The target was Immunity protein 10 of a polymorphic toxin system, from Pseudomonadota.

Target sequence: MMTYDLYGVECLNLVSAKAQIEALAGILFEERDSTYHGGVYYLYGDNSSEHFVLKNNIDPYDGEPVEQEFSDYPVLLYVNATGRSLELMEILKRKAGFSLLRHEVF

Starting nanobody, numbered sequentially along the chain: QVQLVESGGGLVQAGGSLRLSCAASGFNLKYSRRYWYRQAPGKEREWVAAIRMDKGKTEYADSVKGRFTISRDNAKNTVYLQMNSLKPEDTAVYYCYVNRYMEYWGQGTQVTVSA

Backbone model:
């Protein structure tokens, strides 16, 4: 079973959030720039294993939040297919002040 | 995980019509936006249409407005693209797309419009 967690980021821009997550979670993001994603975003990993997506909460086609329920969070971190959900929750919530918005186990 | 499967492509003469389907399976997609893109040989993949699954709001690229209609059936987790008045320029592989958790693409369905 793998966990999919969504975190909301307040008070940090995308670049600052990137640096903090890299330090705390021990990963390195790859910068991507995609017209499909509304510009710059950050990716760690791929669909076959644990992977993180860090991006702005903006849909490129209408400017509305990608996550409609969580419109108050300008930056989103997706922690996908992780086996270390509890460890990351402690680190990201406590050290980075990120808000856990969704927790799904599949 | 999220899986998207397109169907309904084929060969059609100019002026004709086709209806594409994109069935989705996997996680909760109720609040997602669903998209159709297309890619002609040697060209960049381009956006065609989008629909919000919760509210049904639609948007279209200028090149297809008035000819194509995107719709949804939330009970079947499916979106459709009704393509009318087809032109040879509409020839492409058509992909459905959703960006929930990460970006997910279908495998594509070929649409060929002959003169």

All structures and binding outcomes here were computed predictions, not experimental measurements.

## Design 1: G26A and R100Y

With G26A in CDR1 and R100Y in CDR3, the nanobody ranked higher than the start, which had no reliable pose. Y100 lay against target E67 and Y78 and hydrogen-bonded to E67, R102 and, through its backbone, K55. A26 made no lasting contact. A neutral ring plausibly suited the neighborhood of target R102 better than another positive charge, though neither edit was tested alone. This became the running best.

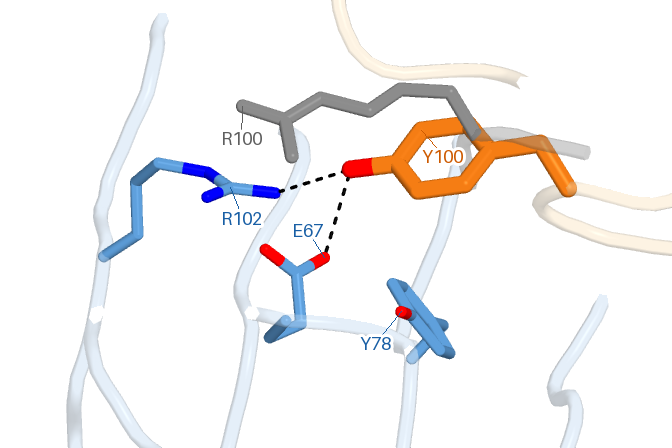
R100Y with target E67, Y78 and R102, showing the old side chain in gray, the new one in orange and target residues in blue. Each close-up shows one of several predicted models, with close polar atoms joined by dashes; some don't hold up in repeat predictions, and the text doesn't count them.

## Design 2: A26G and Y101S

Combining A26G in CDR1 with Y101S in CDR3 left the ranking about unchanged. Y101 had rested on target Y4, Y78 and N80. Serine instead touched target V53 and Y78 and hydrogen-bonded to H37 and N80, while binder Y100 lost target E67. Position 26 still had no stable partner. The ring at 101 therefore seemed dispensable, but design 1 remained the running best.

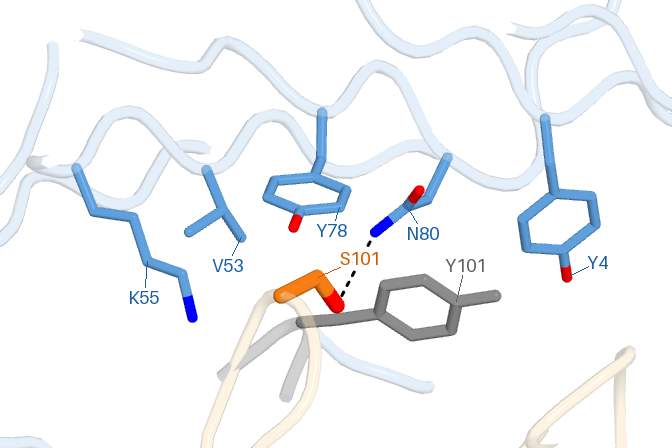
Y101S with target Y4, V53, K55, Y78 and N80.

## Design 3: Y35H and R52S

Y35H in CDR1 and R52S in CDR2 weakened predicted binding. Y35 had leaned on target H37, and R52 on target Q68. With both side chains shortened, no dependable pose emerged. Either loss could have been responsible, and both edits were dropped.

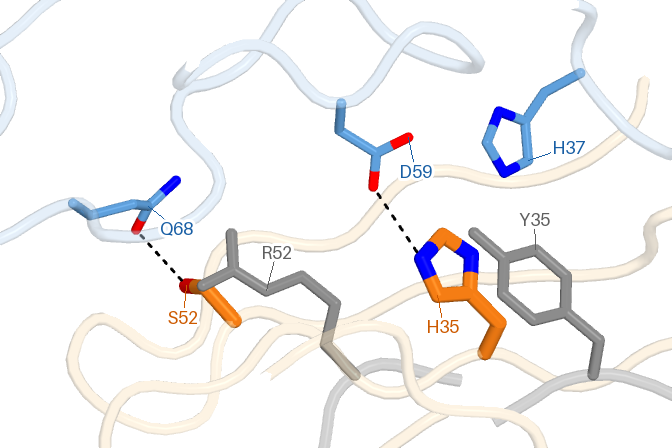
Y35H and R52S with target H37, D59 and Q68.

## Design 4: Y35T and E103P

The calculation disfavored Y35T in CDR1 paired with E103P in CDR3. E103 had hydrogen-bonded to target S34 and Y41 and packed against G38 and Y41. Proline could not supply those side-chain bonds, and threonine lacked the ring that had met target H37. The pose became uncertain, and design 1 stayed.

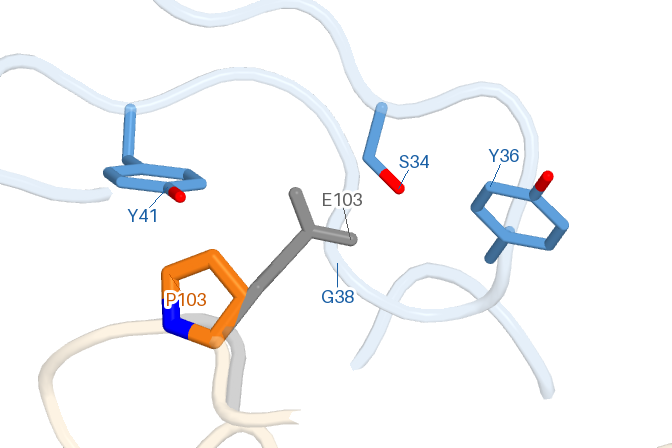
E103P, laid onto the earlier design's pose, with target S34, Y36, G38 and Y41.

## Design 5: N99L and Y101G

After the CDR3 edits N99L and Y101G, predicted binding was much stronger. Leucine kept asparagine's packing on target H37 and G38 but gave up its hydrogen bond to the H37 backbone, which binder Y97 now bonded. G101 only grazed target V53, K55 and Y78. Binder Y100 exchanged its bonds to target K55 and E67 for one to N80, and binder R33 traded a salt bridge with target D62 for a bond to the P65 backbone.

Glycine's small size and backbone freedom may have let the loop settle better, although leucine's share could not be separated. Both edits entered the running best.

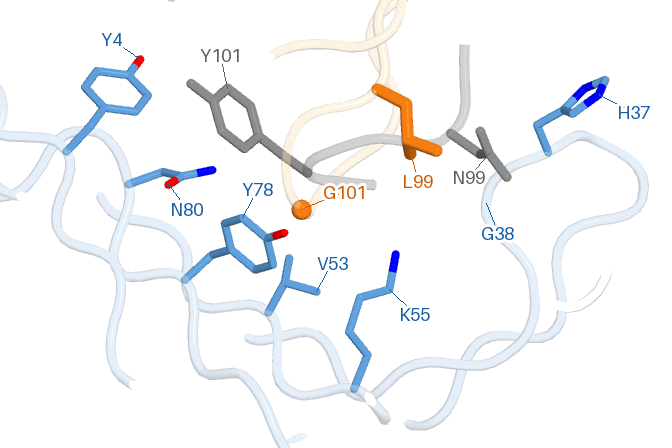
N99L and Y101G with target Y4, H37, G38, V53, K55, Y78 and N80.

## Design 6: L29K and Y100W

The design carrying L29K in CDR1 and Y100W in CDR3 ranked far lower. Tryptophan still met target Y4 and Y78 and reached F106, but lost tyrosine's hydrogen bonds to N80 and R102. Position 29 lost its faint touch on target F106, and binder E103 its bond to target Y41. New contacts, including binder N28 with target E104, did not compensate. Aromatic bulk alone apparently could not replace tyrosine, and design 5 was kept.

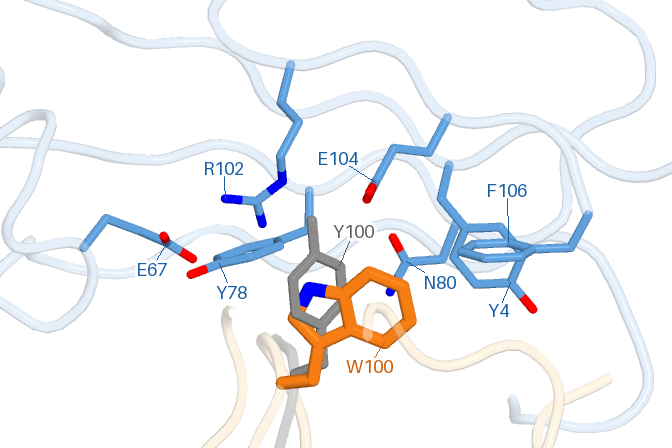
Y100W with target Y4, E67, Y78, N80, R102, E104 and F106.

## Design 7: Y35S and Y104W

Predicted affinity was far lower with Y35S in CDR1 and Y104W in CDR3. Y104 had packed against target N47 and H51 and hydrogen-bonded to H51 and N80. Tryptophan is larger and has no hydroxyl, so it may have fitted this polar site poorly, while serine removed the ring beside target H37. No credible pose remained, and neither edit was retained.

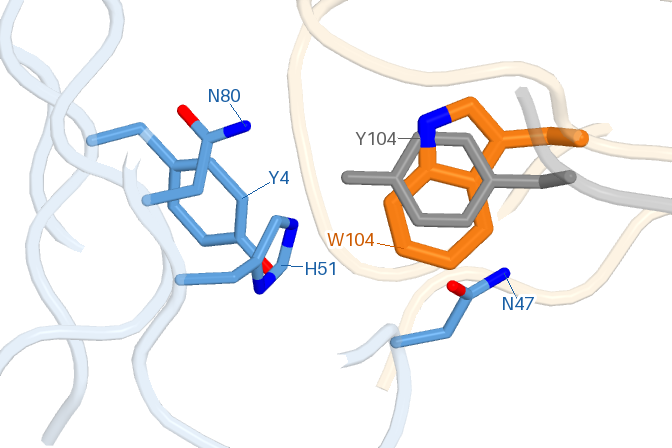
Y104W with target Y4, N47, H51 and N80.

## Design 8: S32A and G101Y

S32A in CDR1, together with G101Y in CDR3, ranked much worse than the running best. The complex could no longer be placed reliably. S32 had made no consistent contact, so suspicion fell on the restored tyrosine, which may have crowded the loop where glycine had skimmed target V53, K55 and Y78. Design 5 stood.

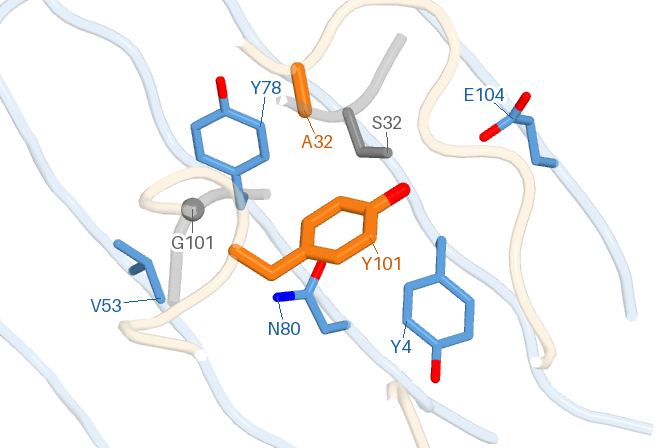
G101Y and S32A with target Y4, V53, Y78, N80 and E104.

## Design 9: F27E and Y97T

F27E in CDR1 and Y97T in CDR3 were strongly disfavored by the calculation. Y97 had lain against target Y36 and H37 and bonded to the backbone of H37 and G38, whereas threonine held none of these. Position 27 moved from target Y4 to F106. Binder Y35 and Y37 also gave up contacts with target H37 and met Y61, suggesting that the nanobody had slipped without its anchor at 97. Both edits were discarded.

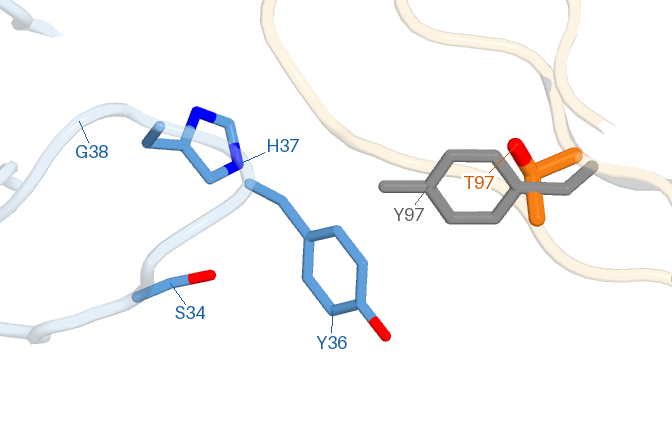
Y97T with target S34, Y36, H37 and G38.

## Design 10: F27L and S32A

The CDR1 edits F27L and S32A raised predicted affinity. Leucine packed on target Y4 as phenylalanine had, and position 32 still had no steady partner. Binder V2 and the A26 backbone now also engaged target Y4, and binder R52 gained a salt bridge with target D59, though binder L99 lost target H37.

The smaller hydrophobic side chain may have let its neighbors approach Y4. This became the running best, and its tolerance of A32 pointed further toward G101Y as the trouble in design 8.

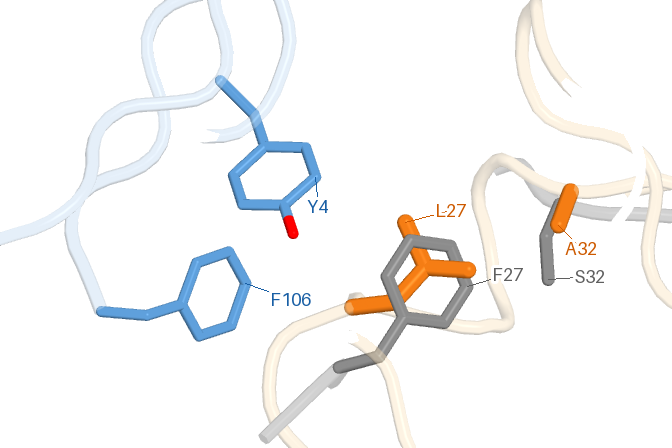
F27L and S32A with target Y4 and F106.

## Design 11: Y100R and G101P

Placing Y100R and G101P in CDR3 made predicted binding much weaker. No trustworthy pose was found. Arginine removed the ring that had met target Y4 and Y78 and probably brought positive charge near target R102, while proline restricted a formerly flexible backbone. Either could have sufficed, and design 10 stayed.

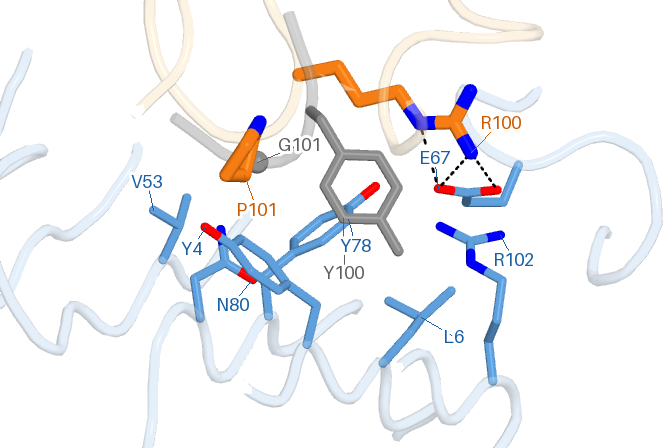
Y100R and G101P with target Y4, L6, V53, E67, Y78, N80 and R102.

## Design 12: D54G and G101S

With D54G in CDR2 and G101S in CDR3, the nanobody ranked far lower. Serine packed on target V53 and Y78 and hydrogen-bonded to K55 and N80, yet binder V2 and A26 lost target Y4, and binder Y31 lost target E104. Local gains may thus have cost the fit elsewhere. Position 54 had no stable contact before or after, though an indirect effect remained possible. Neither edit was kept.

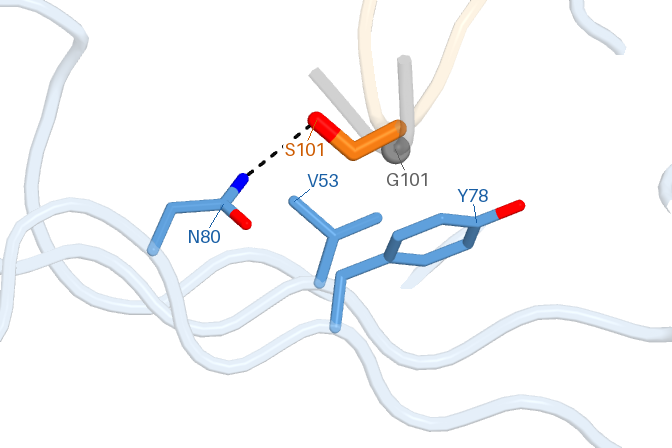
G101S with target V53, Y78 and N80.

## Design 13: N28Q and Y100H

N28Q in CDR1 plus Y100H in CDR3 lowered predicted affinity sharply. N28 had hydrogen-bonded to target E104, and Y100 had spanned target Y4, Y78, N80 and R102. Glutamine is longer than asparagine and histidine shorter than tyrosine, so either might have missed its partners. The pose was unresolved, and the running best was unchanged.

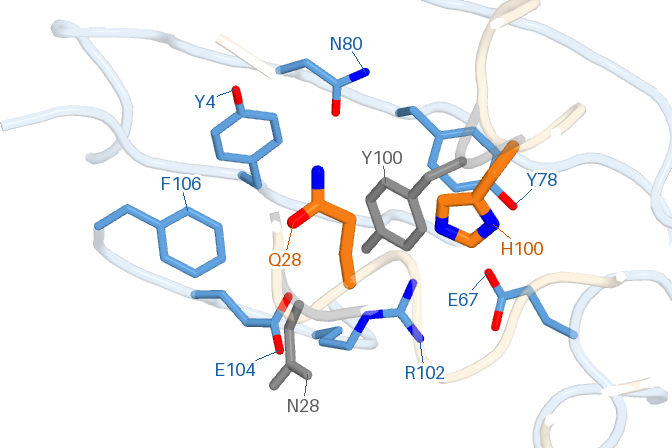
Y100H and N28Q with target Y4, E67, Y78, N80, R102, E104 and F106.

## Design 14: Y97H and Y104L

The CDR3 pair Y97H and Y104L ranked much worse. Histidine probably lacked the reach for Y97's bonds to the backbone of target H37 and G38, and leucine had no polar group for target H51 and N80. The model gave no convincing pose, and both tyrosines were retained.

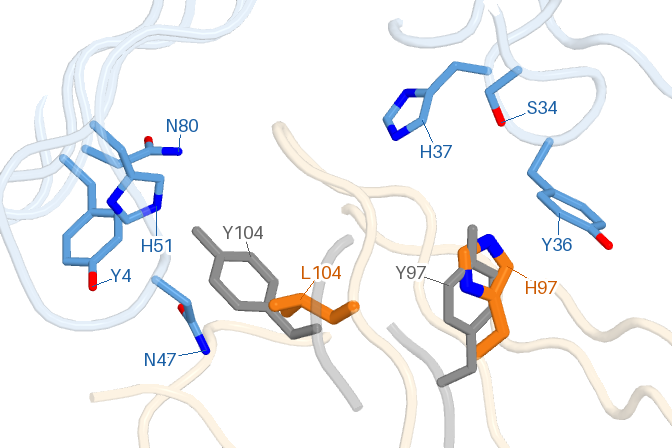
Y104L and Y97H with target Y4, S34, Y36, H37, N47, H51 and N80.

## Design 15: Y35P and Y97N

Predicted binding was far weaker after Y35P in CDR1 and Y97N in CDR3. Both tyrosines had touched target H37, and neither replacement kept a stable contact. Binder A26 also lost target Y4, and new packing by binder R33 on target Y61 and binder R52 on target Q68 did not compensate. Small side chains seemed unable to hold the H37 loop, and design 10 remained.

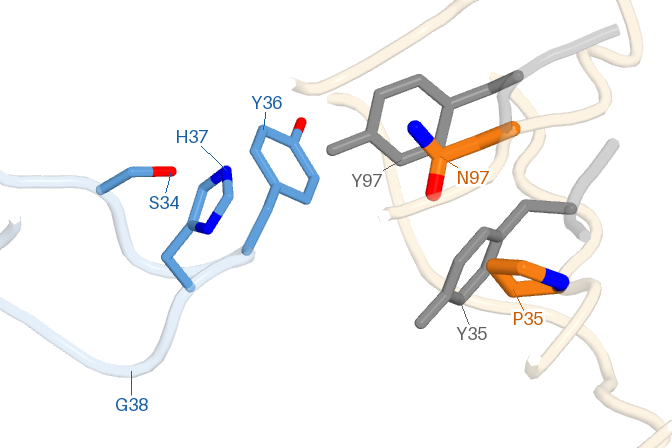
Y97N and Y35P with target S34, Y36, H37 and G38.

## Design 16: A26S and Y97I

The calculation heavily disfavored A26S in CDR1 with Y97I in CDR3. Isoleucine kept none of Y97's contacts, and position 26 traded its backbone bond to target Y4 for a faint touch on F106. Binder Q1 and V2 lost target N47, while binder Y35 and Y37 met target Y61, as in design 9. Hydrophobicity alone appeared insufficient at 97, and the edits were dropped.

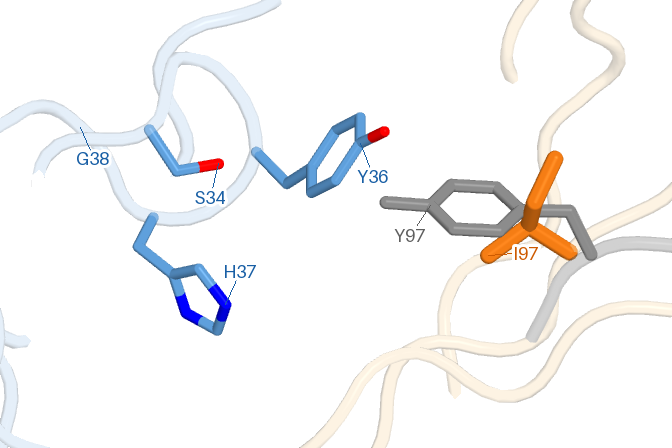
Y97I with target S34, Y36, H37 and G38.

## What the predictions favored

Design 10 was the overall best, carrying G26A, F27L, S32A, N99L, R100Y and Y101G. It ranked far higher than the start and had a confidently predicted interface.

Final sequence: QVQLVESGGGLVQAGGSLRLSCAASALNLKYARRYWYRQAPGKEREWVAAIRMDKGKTEYADSVKGRFTISRDNAKNTVYLQMNSLKPEDTAVYYCYVLYGMEYWGQGTQVTVSA

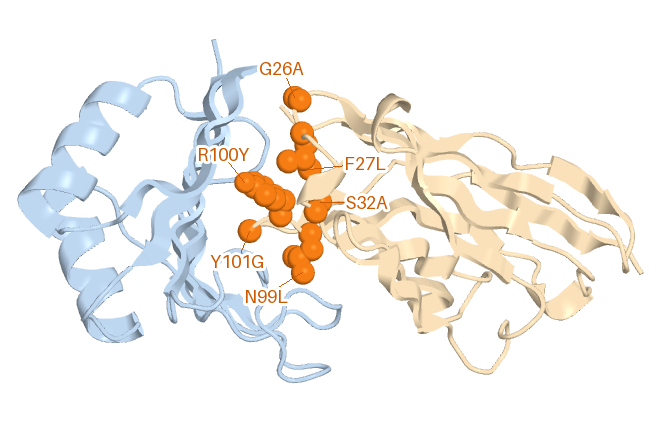
The final complex, with the target in pale blue, the binder in pale orange and side chains that differ from the start as orange spheres.

The predictions favored tyrosines, able both to pack and to hydrogen-bond, at binder positions 97, 100 and 104. Y97 held the target's Y36–G38 loop, supported by binder Y35, L99 and framework Y37, R45, W47 and W105. Y100 met target Y4, Y78, N80 and R102, while Y104 met target N47, H51 and N80.

Around these, the favored design had glycine at 101, a modest hydrophobic side chain at 27 against target Y4, and hydrophobic M102 against target L43, D46 and H51. Polar partners completed it: binder E103 for target S34 and Y41, binder N28 for target E104, and binder R33 and R52 for the acidic patch of target D59 and D62.

The calculations argued against replacing the tyrosines at 35, 97, 100 or 104, even with other rings, against adding a side chain at 101, and against proline in CDR3. Because edits always came in pairs, these preferences were inferences, best supported where different substitutions at one position agreed.